Researcher: The target is an HK97 gp10 family phage protein from Bacillaceae, with this sequence: MSRVRINFHNTINEITAAVKATSEDVMEKAMTDLVRVSSETTPFEEGDLEDSWGKEVNVSGDEIIGTVDYRVFNQGFNYAIWTHEMNYNLGELSQAKAGGDGLSGAHYPVGNKYLTRPHEGEAPTYRKMFEKEIKNKLKNM

The starting minibinder is: MKKEKIIEFKLKKLIKKMFTLVFEKDDDRLIAKLIFGSKDGNEDRKIAEEFLKELIKEIKKELK

In silico complex, binder last:
Amino acid sequence: MSRVRINFHNTINEITAAVKATSEDVMEKAMTDLVRVSSETTPFEEGDLEDSWGKEVNVSGDEIIGTVDYRVFNQGFNYAIWTHEMNYNLGELSQAKAGGDGLSGAHYPVGNKYLTRPHEGEAPTYRKMFEKEIKNKLKNM
Amino acid sequence: MKKEKIIEFKLKKLIKKMFTLVFEKDDDRLIAKLIFGSKDGNEDRKIAEEFLKELIKEIKKELK
Repeated sequence: MSRVRINFHNTINEITAAVKATSEDVMEKAMTDLVRVSSETTPFEEGDLEDSWGKEVNVSGDEIIGTVDYRVFNQGFNYAIWTHEMNYNLGELSQAKAGGDGLSGAHYPVGNKYLTRPHEGEAPTYRKMFEKEIKNKLKNM
Repeated sequence: MKKEKIIEFKLKKLIKKMFTLVFEKDDDRLIAKLIFGSKDGNEDRKIAEEFLKELIKEIKKELK
């Protein structure tokens, strides 16, 4: 039988690159889902808040960072922060909105904390997406 | 024990340590972050090293 030669240095670099690429792809999918769920969870008046999101995936050193943000202003006043942090009664259009249904199976009623509720609630499911996709990638190498 | 199950268990432990939630407010925005990785390490390399350890064990079994 021929001797199996294993170049561990080259092999580990290839596997490391595959894990990184897979992780970036999973982060993009997770942030896309967080936008969907959180935007479904925002109170509705004219749709400006619901559509005010930003999404970004960046690599900074050894970290992959997914970011979802909300930003909407009226004459210098940040309505995204106010509608997130304060308590208020929902208007008729907000009451008609179904709310967010997460990949976890959780439901997020329309209202305040529309970003932090799904952010915290969906995080374990997003973590499992990393576990699944990295495992699947490694199995197929 | 199957290679898949050992790798899955070790990967689950590593990924749990690598996963961080951050929520911030600045003057302009509400910001929710997920961070995969760590400040101090090559977490992708650590995952690759665990996978290679399990692969080497499997190769040893097949050579017997």

Modeller: All the structures and outcomes here are computed predictions, with no experimental check.

Researcher: What does L11Y/F51M do to the starting binder?

Modeller: It scores above the start and becomes the current lead. In the binder's first helix, Leu11 lies against target Lys135 and Leu138. Tyrosine trades Leu138 for Glu131 and Ile134 and hydrogen-bonds to the target backbone. In the second helix, Met51 keeps target Leu138 but loses Ile15. The new hydrogen bonds may help, though neither mutation is tested alone.

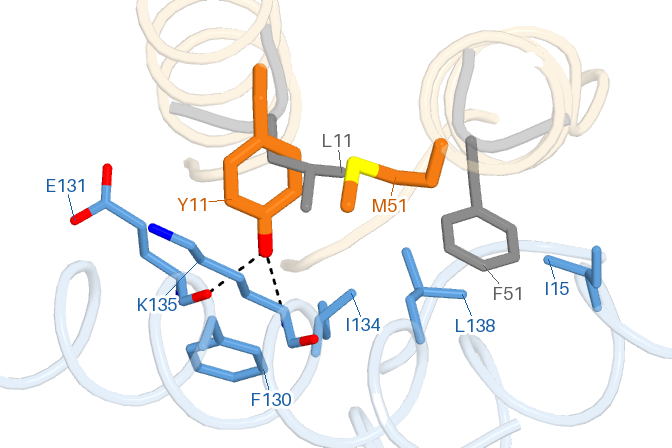
L11Y/F51M near target Ile15, Glu131, Lys135 and Leu138, with old side chains gray, new ones orange and target residues blue. Each close-up shows one of several predicted models, with close polar atoms joined by dashes; some don't hold up in repeat predictions, and the text doesn't count them.

Researcher: And adding L34I/E43S/D44I/M51F?

Modeller: Predicted affinity is higher, so all four carry forward. In the second helix, Asp44 only grazes the target, whereas Ile44 rests on its Thr16, Val19 and Lys20, a patch that plausibly prefers a nonpolar partner. Phe51 regains target Ile15. On the second strand, Ile34 keeps target Met27 and Met31 but loses Tyr126. Position 43 makes no lasting contact either way.

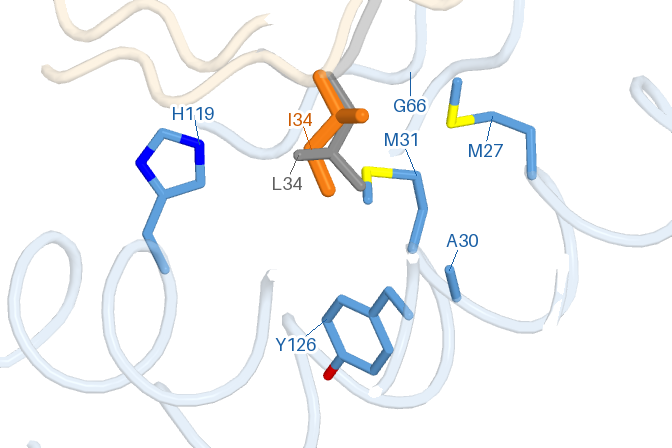
L34I beside target Met27, Met31, Gly66 and Tyr126.

Researcher: How does I35Y/F51V/L52V fare?

Modeller: It scores below the current lead. Tyr35, on the second strand, meets target Glu63 and Ile65 just as isoleucine does. Both valines in the second helix lose target Ile15, so their shorter reach, or valine's weaker preference for helices, may be responsible.

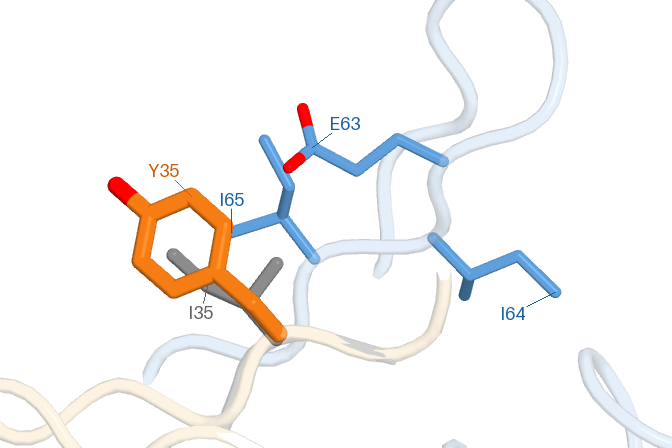
I35Y beside target Glu63, Ile64 and Ile65.

Researcher: What about F19L/L21M/I34H/F36L, across the two strands?

Modeller: Predicted affinity is lower. Leu19 loses target Ala123 and Tyr126, and Leu36 loses target Ser23 and Ile134, while Met21 keeps leucine's partners. His34 gains a hydrogen bond to target His119 but places a polar ring against two methionines. That bond apparently cannot offset the other changes.

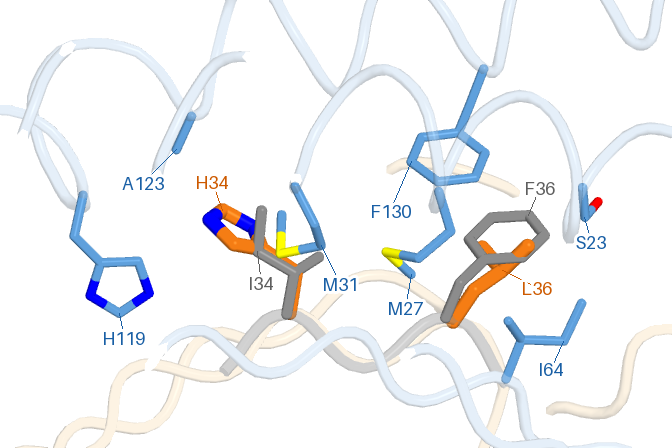
I34H/F36L among target Met27, Met31, His119 and Phe130.

Researcher: What happens with L21F/K25S/F36L?

Modeller: This trial scores far below the current lead. On the first strand, Ser25 gives up lysine's salt bridge to target Glu85, and Phe21 loses target Glu120. Leu36 again drops target Ser23 and Ile134. Even the unchanged Phe19 loses target Ala123 and Tyr126, so the cost may be spread over both strands.

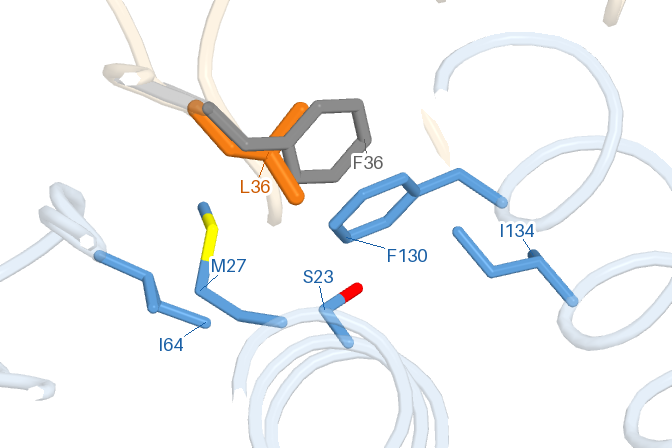
F36L with target Ser23, Ile64, Phe130 and Ile134.

Researcher: And K16Y/F23L?

Modeller: Predicted affinity is much lower. Tyr16, in the first helix, touches target Arg127 as lysine does. On the first strand, Phe23 spans target His84 and Thr116, but leucine reaches only Thr116. Losing the contact between rings could matter, though the contacts hardly explain so large a drop.

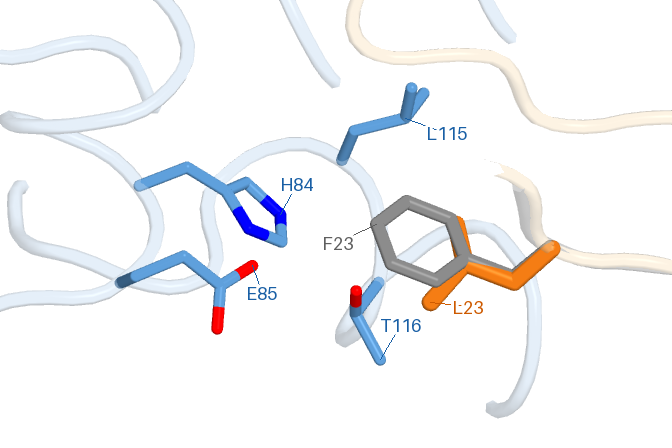
F23L near target His84, Glu85 and Thr116.

Researcher: What comes of K3F/Y11L/I15V, all in the first helix?

Modeller: It scores above the current lead and replaces it. Leu11 adds target Ile134 to the Lys135 and Leu138 that tyrosine now touches. Val15 exchanges target Phe130 and Ile134 for Arg127, and binder Glu8 recovers a salt bridge to target Lys135. Position 3 stays off the interface. The helix may sit better, but no single mutation can take the credit.

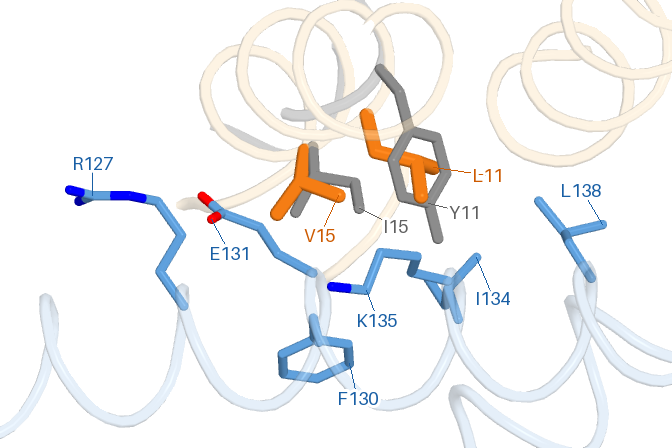
Y11L/I15V against target Arg127, Glu131, Ile134 and Leu138.

Researcher: From there, what does L21I/F36Y/K39A/E49V do?

Modeller: It scores about level, and the current lead stays. Tyr36 keeps a ring on target Phe130 and hydrogen-bonds to Ser23, while losing Ile134. Ile21 adds target Glu120, Val49 keeps target Ile12, and loop position 39 remains peripheral. Either ring seems acceptable at 36.

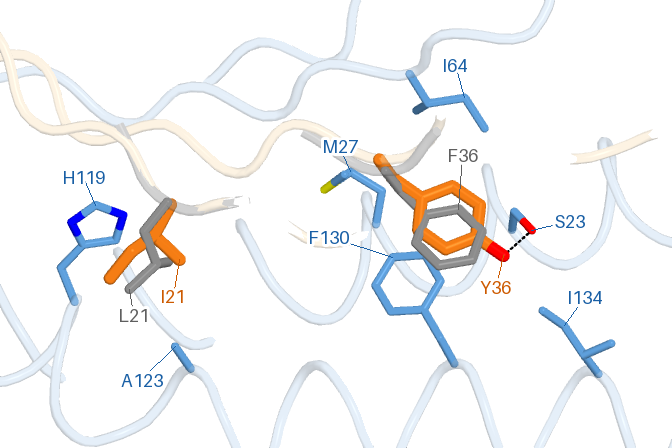
L21I/F36Y with target Ser23, His119, Ala123 and Phe130.

Researcher: How about L30A/F51E?

Modeller: Predicted affinity is far lower. Leu30, on the second strand, nestles among target Tyr70, Ala80, Ile81, His84 and Tyr114. Alanine keeps only His84 and loses the backbone hydrogen bond to Tyr70. Glu51 loses target Ile15 and sets a charge against Leu138. Both an emptied pocket and a charge on a nonpolar surface are likely costs.

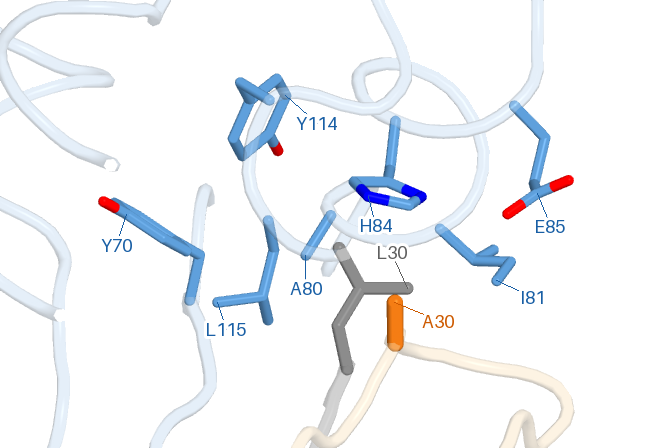
L30A among target Tyr70, Ala80, Ile81, His84 and Tyr114.

Researcher: What is the result for F19R/I35N?

Modeller: It scores far below the current lead. Phe19 lies across target Ala123, Tyr126, Arg127 and Phe130. Arginine retains only the Ala123 packing and brings its positive charge near Arg127, which probably repels it. Asn35 also loosens isoleucine's hold on target Glu63 and Ile65.

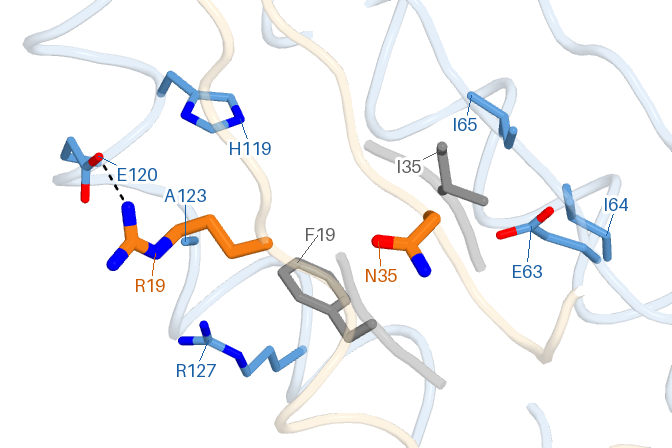
F19R/I35N near target Glu63, Ile65, Ala123 and Arg127, with the old binder laid onto the new pose.

Researcher: And I34V/F36E/I47P/L52M?

Modeller: These give a much lower predicted affinity. Glu36 loses target Ser23 and Ile134 and puts a charge beside Phe130, while Val34 falls short of target Tyr126. Pro47 abandons target Val19 and Ile134 and may distort the second helix, since proline lacks a backbone NH. Met52 gains packing on target Ile12 and Ile15, evidently too little to compensate.

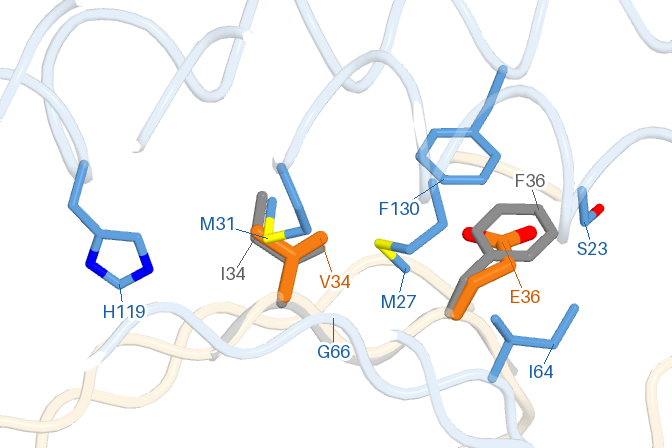
I34V/F36E with target Met27, Met31, Ile64 and Phe130.

Researcher: Where does D28Y/L30I/K39G land?

Modeller: Roughly even with the current lead, so it is not kept. Ile30 preserves the backbone bond to target Tyr70 and most of the pocket, swapping Ala80 for Leu115, which suggests a similarly sized aliphatic residue serves. In the loops, Tyr28 loses aspartate's contact with target Phe73 and its backbone bond to Asn78, and Gly39 loses a faint touch.

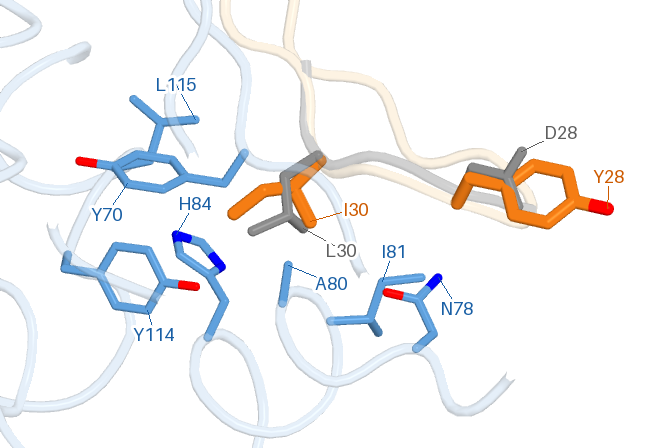
D28Y/L30I near target Tyr70, Asn78, Ile81 and Tyr114.

Researcher: What about R45G/A48V in the second helix?

Modeller: Predicted affinity is essentially unchanged, and the current lead stands. Gly45 gives up arginine's hydrogen bond to target Asn13 and most of its contact with Ile12. Val48 keeps target Ile15 and trades Ile12 and Thr16 for Val19. The arginine looks dispensable, at least in this pairing.

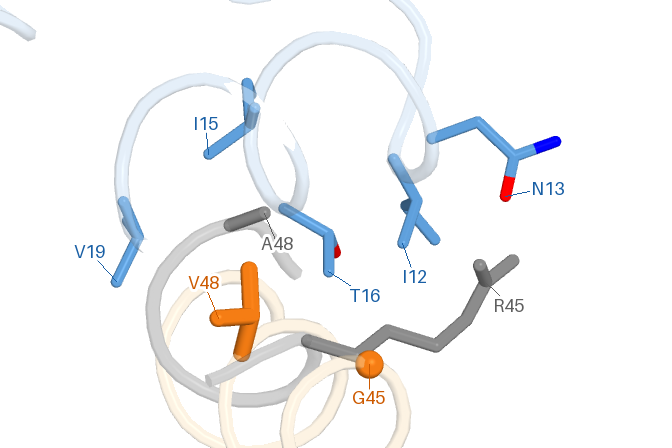
R45G/A48V facing target Ile12, Asn13, Ile15 and Val19.

Researcher: And K39Y/A48Y?

Modeller: That pair scores far below the current lead. Ala48 fits against target Ile12, Ile15 and Thr16, whereas tyrosine lies on Ile15 and Leu138, and neighbouring binder Ile47 loses target Val19 and Ile134. Tyr39 finds no stable partner. The large ring at 48 may wedge the helix out of position.

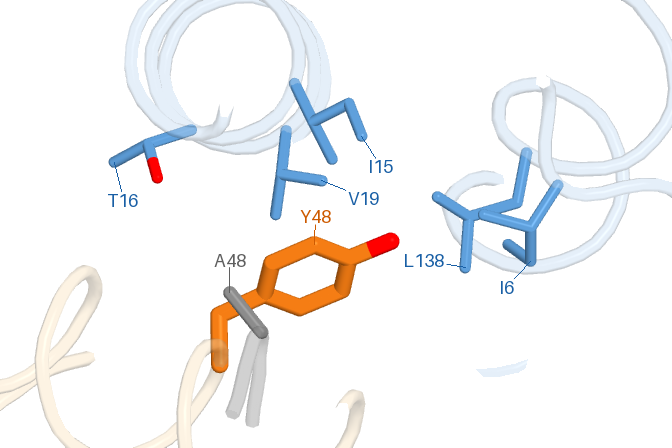
A48Y near target Ile15, Thr16, Val19 and Leu138, with the old binder superposed on the new pose.

Researcher: How does L21F/R45F/F51M compare?

Modeller: Its predicted affinity is lower. Phe21 meets target His119 and Ala123 as leucine does, so the extra bulk adds no partner. Phe45 keeps target Ile12 without the Asn13 hydrogen bond, and Met51 loses target Ile15. The cause is unclear, since earlier trials tolerate both losses.

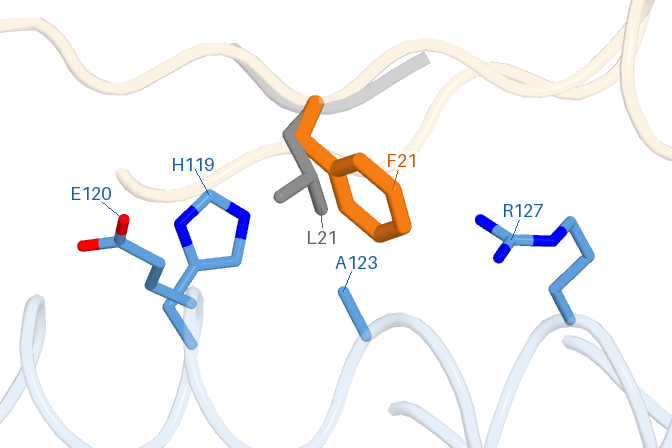
L21F beside target His119, Glu120 and Ala123.

Researcher: What does F23Q/I31V/K39E/I44M change?

Modeller: The design scores about the same and is not adopted. Gln23 loses target His84 but hydrogen-bonds to His119 and Glu120, perhaps making up for the ring in a way leucine cannot. Met44 keeps target Val19 and Lys20, exchanging Thr16 for Ile64. Glu39 gains a backbone hydrogen bond to target Glu63, and strand position 31 stays marginal.

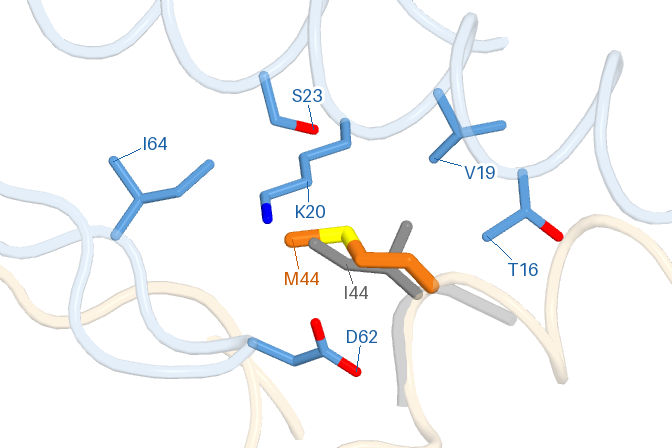
I44M among target Thr16, Val19, Lys20 and Ile64.

Researcher: What about E4D/F19S/L21K/I34V?

Modeller: Predicted affinity is far lower. Ser19 loses all of phenylalanine's contacts, Lys21 merely brushes target His119, and Val34 again misses target Tyr126. In the first helix, Asp4 preserves the salt bridge to target Lys139. Stripping nonpolar bulk from the strands is the likeliest explanation.

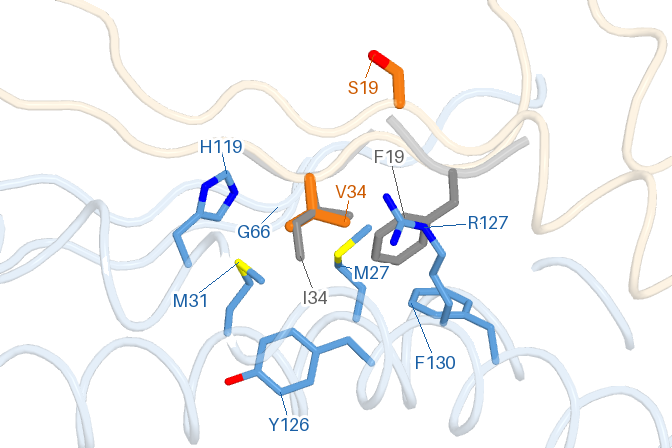
F19S/I34V with target Met27, Met31, Tyr126 and Phe130.

Researcher: And F23Y/D28Q/F36R/K39R?

Modeller: It scores far below the current lead. Tyr23 adds hydrogen bonds to target His84 and Glu85, Gln28 loses target Arg71 and Asn78, and Arg39 remains peripheral. Arg36 leaves target Ser23 and Ile134 and lies against Met27 and Phe130. As with glutamate, a charge probably suits this nonpolar site poorly.

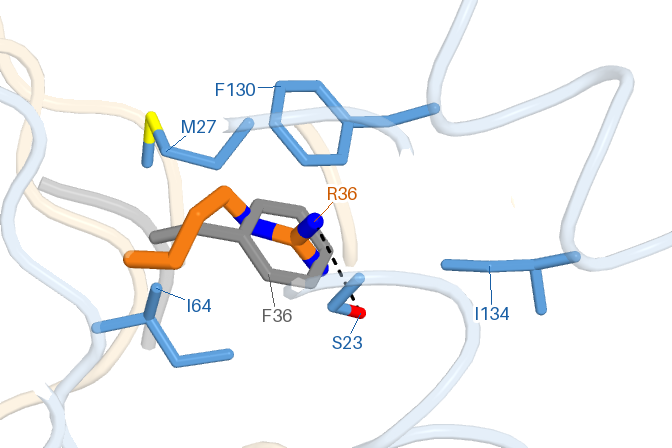
F36R near target Ser23, Met27, Phe130 and Ile134.

Researcher: How does A32I/G37V/R45N do?

Modeller: Much lower in predicted affinity. On the second strand, Ile32 keeps alanine's contacts with target Val68, Leu115 and His119 and adds target Leu34, while binder Ile34 shifts from target Tyr126 to His119. Val37 presses closer to target Glu63, and Asn45 bonds to target Thr16 instead of Asn13. These contacts do not explain the drop, though crowding at 32 or losing a flexible loop glycine might.

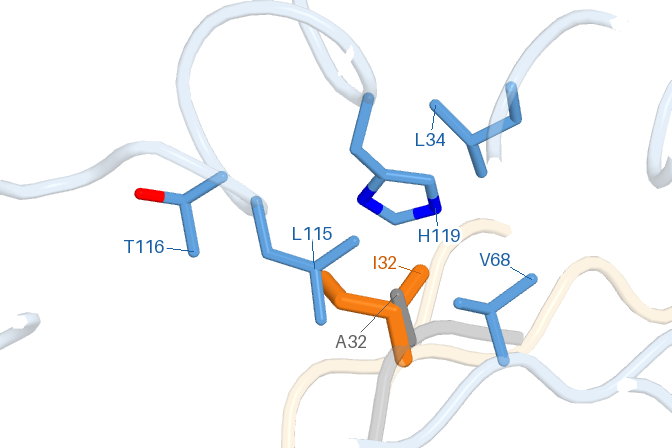
A32I among target Leu34, Val68, Leu115 and His119.

Researcher: Which design is best overall?

Modeller: The one reached with K3F/Y11L/I15V, which scores far above the start. Positions 11 and 51 have reverted, leaving K3F/I15V/L34I/E43S/D44I as the net mutations, and its interface is predicted with confidence.

Its sequence is: MKFEKIIEFKLKKLVKKMFTLVFEKDDDRLIAKIIFGSKDGNSIRKIAEEFLKELIKEIKKELK

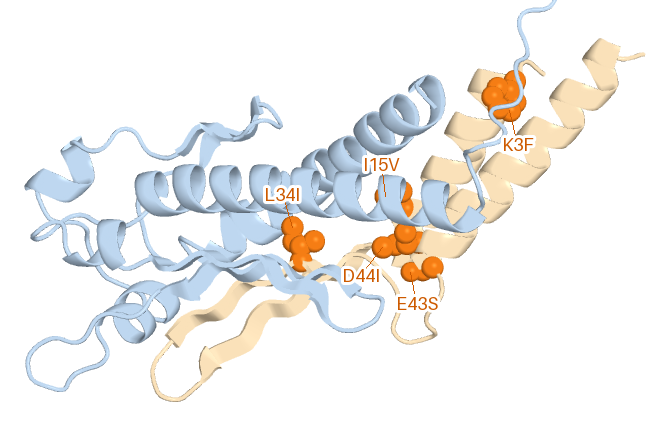
The final complex, with the target pale blue, the binder pale orange and side chains that differ from the start as orange spheres.

Researcher: What does this target want from a binder?

Modeller: The predictions favor a strand whose positions 30, 32, 34 and 36 pair with the backbone of target Tyr70, Val68, Gly66 and Ile64, surrounded by nonpolar packing. Because the mutations come in groups, individual preferences are inferences. On the binder's strands, they point to phenylalanine at 19, leucine or isoleucine at 21, 30 and 34, alanine at 32, and phenylalanine or tyrosine at 36. Position 23 accepts phenylalanine or a hydrogen-bonding glutamine.

In the helices, they favor nonpolar residues at 11, 44, 47 and 51 and a small one at 48. Binder Glu4, Glu8, Lys25 and Arg29 supply salt bridges to target Lys139, Lys135, Glu85 and Asp69.

They disfavor charges at 19, 36 or 51, smaller side chains at 19, 30 or 36, a large ring at 48, and proline at 47. Extra hydrogen bonds do not reliably repay lost nonpolar packing.